# Side-chain changes in a minibinder against a MaoC family dehydratase

The binder covers a surface made mostly of β-strands, with a few adjoining loop residues, on a MaoC family dehydratase from Bacillales. Aliphatic and aromatic side chains lie there among glutamines and charged groups.

Target sequence: MTKTITNLFKGQTARLKRTFTDKDVKLSSELTNDFSPVYDSNANIWKEYYANPIVPALLTEGLITEVISTELPGIPCVLLQKDLVFYSPVYVGDEITAELVIIDKNLERNWVTEKVTCFDQDGNEVIKGQVVVYLLSNQT

Starting design, a 72-residue minibinder: QDLSRPLTKEESDEYFSEEMRDEVNAEVFAKLDAIAAAAGDGGGPTIEEMRRVFAEVTASVRRRFLRRLAAR

Predicted structure:
Amino acid sequence: MTKTITNLFKGQTARLKRTFTDKDVKLSSELTNDFSPVYDSNANIWKEYYANPIVPALLTEGLITEVISTELPGIPCVLLQKDLVFYSPVYVGDEITAELVIIDKNLERNWVTEKVTCFDQDGNEVIKGQVVVYLLSNQT
Amino acid sequence: QDLSRPLTKEESDEYFSEEMRDEVNAEVFAKLDAIAAAAGDGGGPTIEEMRRVFAEVTASVRRRFLRRLAAR
């Protein structure tokens, strides 16, 4: 069964969740060479602003791209637009759900628009936004 | 004048509303149609042209939105 833009529909929803760990933060720092003290439990700077060191925003964004790539549309695609607002930090141990909902599709131009909401284990929204995704492998 | 602070949740809901999406889409479609017309032989916009148009329109629409908020 091959998923194509004609099989995608407005209101179609996908969710993935992940608990972010200290290991994830270390891997992110090693990959990006970003050793900001806001991520370091031994530093003091974050204590004036946050209860704990925060998880890099790129990790929660990675959960969004995982939904796009594996679930919705879950076929080869590229972003034409990503527009996000960040409401709250994510802390190590938080369970974040990324929910994407198709809110529009353009059959002629072969893209879909998806609403993005990320929320923590308590239902607090940490990210809201929108993506436009162009399908690469759709055979018309 | 432009708004110089982060959006509230309610303002973000308005920014990501169906009305604002329609505004972006109308301008995107107009620009992509112009690119296709200039190509002349039915060559459609490339992925890179699509990205550029979305970037231009999004910036323009966002600026107008922020100005409306600042005027309230």

Every structure and outcome described here reflects a computed view of the interface, and none is a laboratory measurement.

At the start, binder helix 1 lies across target Asp83, Val85, Tyr87 and Lys128 to Gln130. Helix 2 reaches target Ile103, Arg109, Trp111 and Gln130, while helix 3 covers target Leu79 to Gln81, Trp111, Val132 and Tyr134. Each round mutates the working design, meaning the best binder so far, and is compared with it.

## Round 1: alanine in place of Ser12, proline in place of Gly44, glutamine in place of Arg51

For this variant, predicted affinity rises relative to the start, and it becomes the working design. Ala12 gives up the serine's hydrogen bond to target Tyr87 but still rests against that residue. Gln51, like the arginine, hydrogen-bonds to the backbone of target Leu79 and contacts Leu80, so these interactions need no positive charge. Binder position 44 makes no lasting target contact before or after, although proline may stiffen its loop. The contacts do not explain the gain, and no single mutation can be credited.

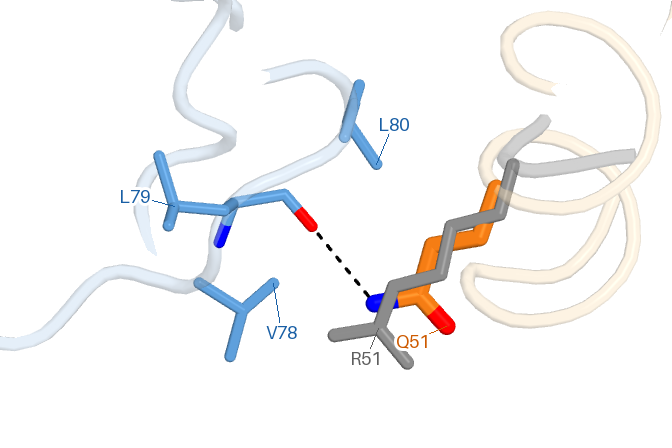
Glutamine in place of binder Arg51 beside target Val78, Leu79 and Leu80, with the old side chain gray, the new one orange and target residues blue. Here and below, any dashes link polar atoms that lie close in one sampled model; the description keeps to bonds found in a majority of the models.

## Round 2: proline in place of Arg21, tyrosine in place of Phe54

According to the prediction, these mutations make the binder far worse at holding the target, and they are discarded. In the working design, Arg21 touches target Ile103, and Phe54 sits among target Leu80, Gln81, Trp111 and Val132. The variant cannot be placed reliably on the target. Proline may distort helix 2, and the tyrosine hydroxyl may fit poorly in a largely nonpolar site.

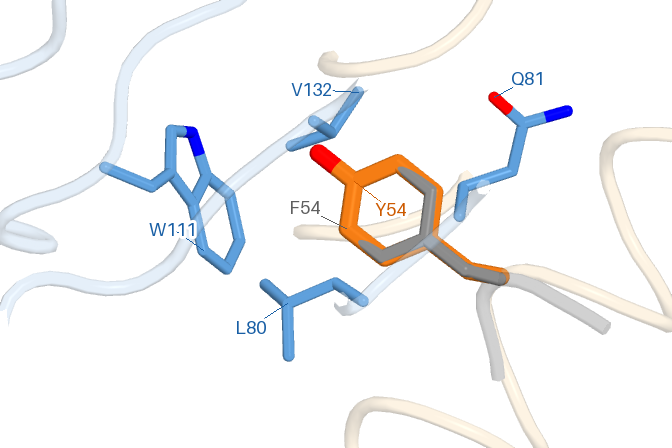
Tyrosine in place of binder Phe54, with target Leu80, Gln81, Trp111 and Val132.

## Round 3: phenylalanine in place of Gln51, methionine in place of Phe54

Against this variant, the working design is expected to remain much the better binder, so it stays. No dependable binding arrangement emerges. A phenylalanine side chain cannot hydrogen-bond to the backbone of target Leu79, and flexible methionine lacks the flat ring that lay against target Trp111. Either change could unsettle helix 3.

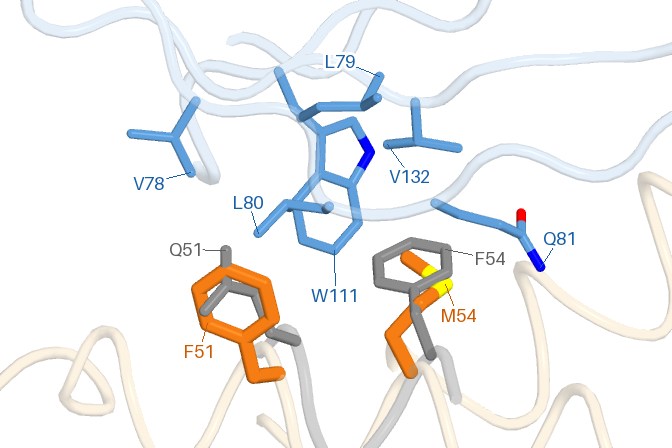
Phenylalanine in place of binder Gln51 and methionine in place of Phe54, near target Leu79, Leu80 and Trp111.

## Round 4: tyrosine in place of Leu7, glutamate in place of Asp33

This variant has lower computed affinity than the working design and is not kept. Tyr7 settles against target Val85, which the leucine only grazed. However, Glu33 loses the aspartate's salt bridge to target Arg109, and binder Phe29 also loses contact with that arginine. Since the charge is preserved, the length of the acidic side chain may matter, and the losses at Arg109 plausibly outweigh the added packing.

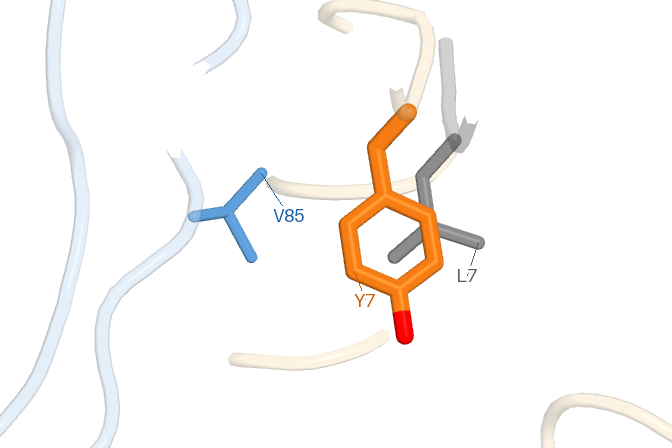
Tyrosine in place of binder Leu7, with target Val85.

## Round 5: glutamate in place of Lys9, glycine in place of Arg21, valine in place of Ile47

Together, these mutations greatly decrease the binder's predicted affinity and are dropped. The original residues contact target Tyr87, Ile103 and Tyr134, respectively, whereas the variant's position on the target is uncertain. Glycine removes a side chain and may loosen helix 2, valine shortens a nonpolar contact, and glutamate reverses a charge. Their effects cannot be separated.

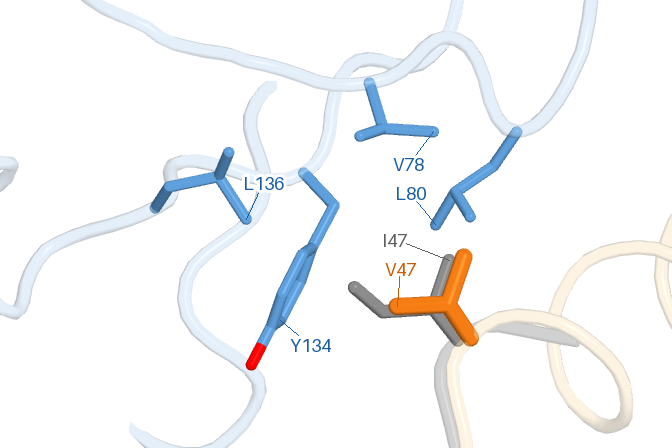
Valine in place of binder Ile47, with target Val78, Leu80, Tyr134 and Leu136.

## Round 6: leucine in place of Phe16, valine in place of Phe54

For this variant, modelled affinity falls steeply, leaving the working design unchanged. Binder Phe16 ordinarily spans target Asp83, Val85, Lys128, Gly129 and Gln130, while Phe54 occupies the patch around target Trp111. With both rings gone, no well-defined complex is predicted. The replacements are still hydrophobic, which suggests that size and shape matter at one or both sites.

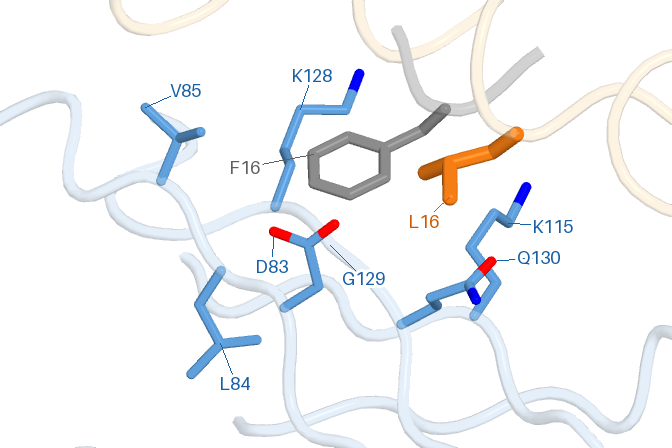
Leucine in place of binder Phe16, with target Asp83 to Val85 and Lys128 to Gln130.

## Round 7: arginine in place of both Tyr15 and Phe54

The prediction has the two arginines making the binder far worse at holding the target, and neither is retained. Binder Tyr15 had both leaned on target Asp83 and hydrogen-bonded to it. Arginine could in principle pair with that aspartate, but the variant yields no trustworthy structure to show this. Placing a charge in the largely nonpolar site of binder Phe54 is a likely cost.

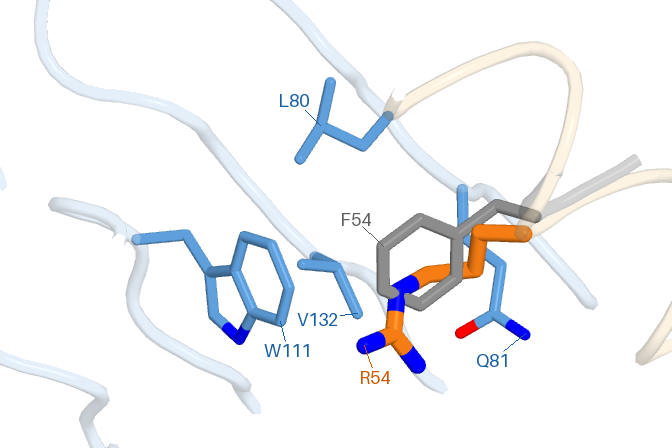
Arginine in place of binder Phe54, overlaid on the earlier design's pose, with target Leu80, Gln81, Trp111 and Val132.

## Round 8: proline in place of Leu7, leucine in place of Asp13

If these mutations are made, the working design is predicted to be by far the better binder, so they are set aside. Position 7 merely trades a glancing contact with target Val85 for one with Tyr87. Leu13 lies against target Lys128 but cannot form the aspartate's salt bridge. Losing that charge pair is a plausible cause, though proline may also reshape the binder's loop.

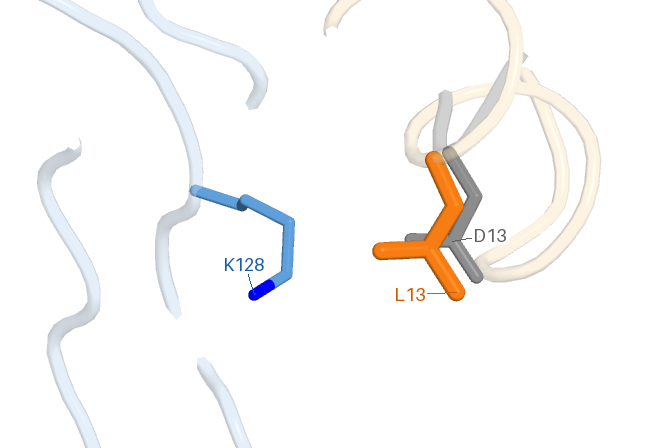
Leucine in place of binder Asp13, with target Lys128.

## Round 9: proline in place of Leu7, valine in place of Phe16

Computed affinity is much lower for this variant, and the working design stands. The binder has no clear placement on the target. Valine is small and ill suited to helices, and it probably cannot cover the surface around target Gly129 as the ring did. Pro7 is shared with the previous round and may contribute to both losses.

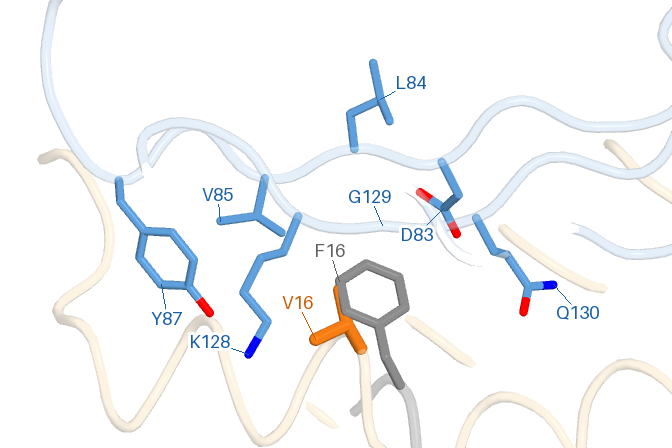
Valine in place of binder Phe16, with target Asp83 to Val85, Tyr87 and Lys128 to Gln130.

## Round 10: leucine in place of Val24, alanine in place of Gly43

Within the binder, this pair increases predicted affinity, and both mutations join the working design. Leu24 only brushes target Gln81, as the valine did, and loop position 43 still has no persistent target contact. The interface therefore offers no direct explanation. Leucine favors helices more than valine does, and alanine is less flexible than glycine, so the benefit may come from a steadier binder fold.

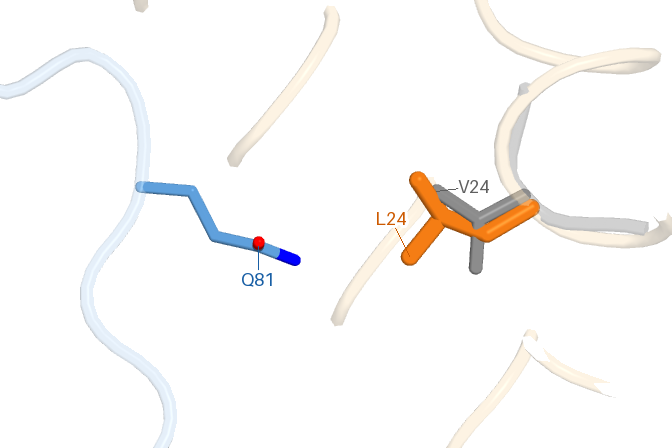
Leucine in place of binder Val24, with target Gln81.

## Round 11: glutamine in place of Phe16, alanine in place of Val28

For this variant, expected affinity falls far below that of the new working design, which is kept. Binder Phe16 had covered target Asp83 to Val85 and Lys128 to Gln130, whereas Val28 only skimmed target Trp111. The variant's binding mode is unresolved. Exchanging a broadly packed ring for a polar amide seems the larger disturbance, but alanine may also weaken the binder's own packing.

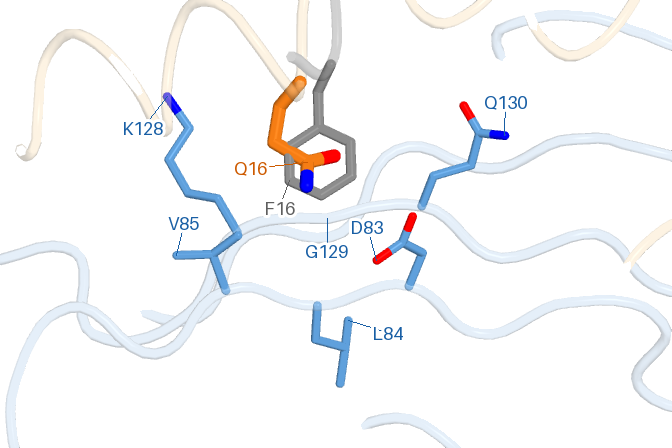
Glutamine in place of binder Phe16, with target Asp83 to Val85 and Lys128 to Gln130.

## Round 12: phenylalanine in place of Gln51, methionine in place of Phe54

According to the prediction, this repeat of round 3 leaves the binder far less able to hold the target, and it is rejected. Again no reliable complex appears. Binder Leu24 and Ala43 apparently cannot compensate for changing the residues that meet target Leu79, Leu80 and Trp111.

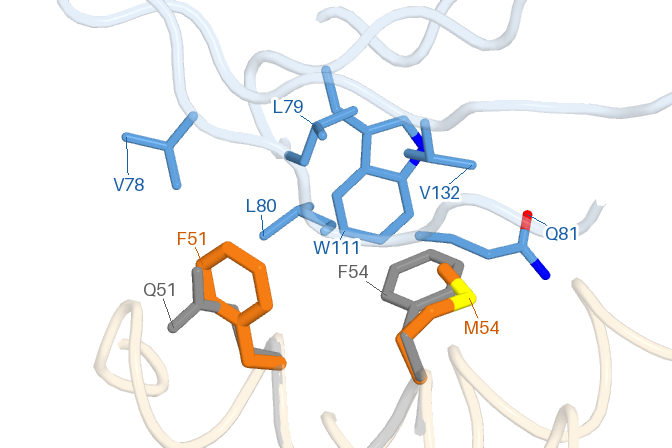
Phenylalanine in place of binder Gln51 and methionine in place of Phe54, overlaid on the earlier design's pose, near target Leu79, Leu80 and Trp111.

## Round 13: leucine in place of Ala12, arginine in place of Asp13

The working design is predicted to bind far better than this variant and carries on unchanged. Its Ala12 fits against target Val85 and Tyr87, and its Asp13 pairs with target Lys128. The variant finds no convincing position. Arginine probably turns attraction to the lysine into repulsion, and leucine may crowd a spot that accommodates serine or alanine.

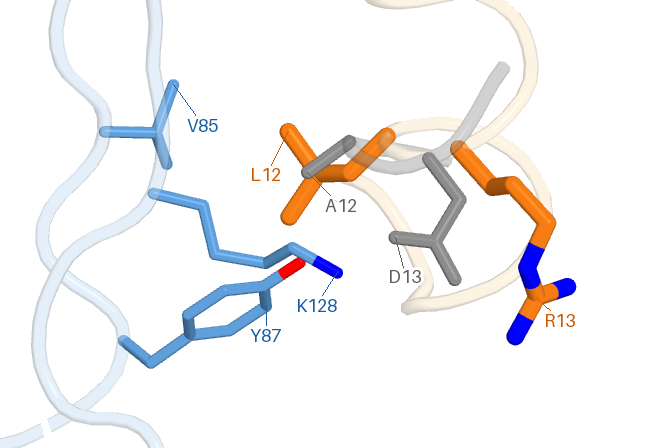
Leucine in place of binder Ala12 and arginine in place of Asp13, with target Val85, Tyr87 and Lys128.

## Round 14: phenylalanine in place of Leu7, arginine in place of Leu66

This variant has higher modelled affinity and becomes the working design. Phe7 rests on target Val85, as Leu7 also did by this stage, and position 66 has no stable target contact with either side chain. Binder Ala12 loses contact with target Val85, and binder Phe16 with target Leu84, so the contacts do not account for the gain. The ring may cover Val85 more fully, or arginine may suit helix 3 better.

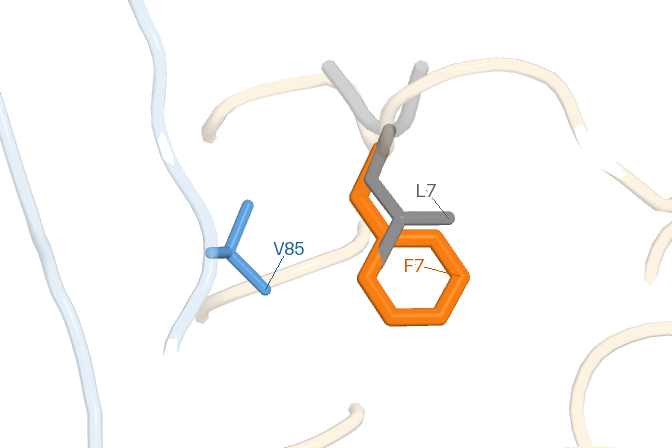
Phenylalanine in place of binder Leu7, with target Val85.

## Round 15: isoleucine in place of Phe16, aspartate in place of Arg21

These mutations sharply decrease computed affinity and are not carried forward. Ile16 keeps target Lys128 and Gly129 and picks up Lys115, but no longer reaches Asp83, Val85 or Gln130. Asp21 exchanges packing against target Ile103 for a hydrogen bond to Gln130, while binder Ala12 and Tyr15 gain contact with target Val85. These additions seem insufficient to replace what the ring and the arginine provided.

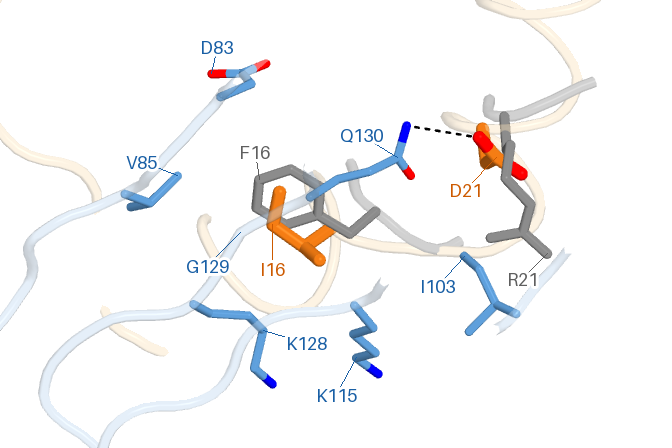
Isoleucine in place of binder Phe16 and aspartate in place of Arg21, near target Val85, Ile103, Lys115, Lys128 and Gln130.

## Round 16: phenylalanine in place of Gln51, methionine in place of Phe54

For this pair, predicted affinity again falls steeply, and the working design is retained. The variant still cannot be positioned with confidence. The same result in three backgrounds suggests a local cause, at the hydrogen bond to target Leu79, the packing around target Trp111, or both.

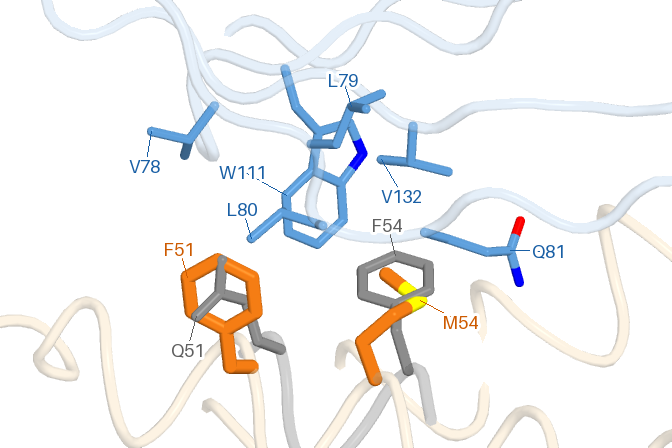
Phenylalanine in place of binder Gln51 and methionine in place of Phe54, with target Val78 to Gln81, Trp111 and Val132.

## Round 17: tyrosine in place of Lys9, glutamine in place of Phe29, phenylalanine in place of Arg62

According to the prediction, these mutations make the binder much worse at holding the target, and they are discarded. Tyr9 preserves the contact with target Tyr87. Where Phe29 pressed against target Arg109 and Trp111, Gln29 only grazes them, along with Asn106 and Glu108. Phe62 forfeits the salt bridge that Arg62 now makes with target Asp83, and binder Thr58 also loses that aspartate. Binder Arg21 gains contact with target Gln130, but the losses on helices 2 and 3 probably dominate.

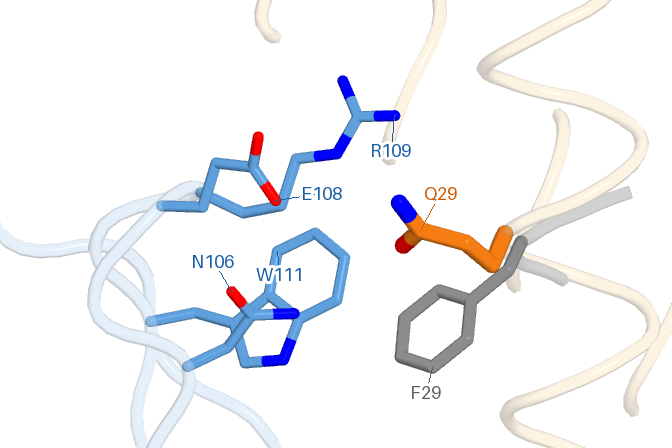
Glutamine in place of binder Phe29, with target Asn106, Glu108, Arg109 and Trp111.

## The final design

The best design is the one from round 14, which carries Phe7, Ala12, Leu24, Ala43, Pro44, Gln51 and Arg66. It is predicted to bind far better than the start, and its interface is modelled with confidence.

Final sequence: QDLSRPFTKEEADEYFSEEMRDELNAEVFAKLDAIAAAAGDGAPPTIEEMQRVFAEVTASVRRRFRRRLAAR

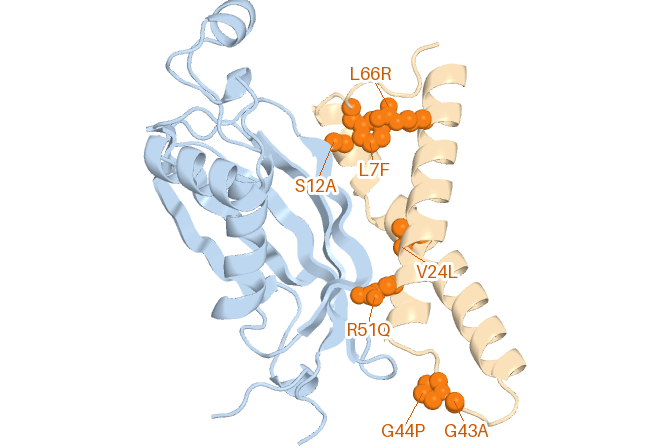
The whole final complex, with the target pale blue, the binder pale orange and side chains that differ from the start as orange spheres.

## What this target wants from a binder

The predictions favor two phenylalanines on the binder: Phe16 over target Asp83, Val85 and Lys128 to Gln130, and Phe54 among target Leu80, Gln81, Trp111 and Val132. Every variant replacing either is predicted to bind far worse, although neither is mutated alone. Binder Phe29, Leu32, Ile47 and Met50 extend the nonpolar packing across target Leu80, Arg109, Trp111 and Tyr134, while binder Phe7, Lys9 and a small residue at 12 cover target Val85 and Tyr87.

The favored design also matches charges, pairing binder Asp13 with target Lys128, binder Asp33 with target Arg109, and binder Arg62 with target Asp83. Binder Tyr15, Gln51 and Thr58 hydrogen-bond to target Asp83, the Leu79 backbone and Gln81, respectively.

The predictions argue against aliphatic, polar or charged substitutes for the central rings, against disturbing the salt bridges, even with glutamate at binder position 33, and more tentatively against proline or glycine in helix 2. They favor keeping the central contacts while adjusting the rim, the loops and positions with little target contact.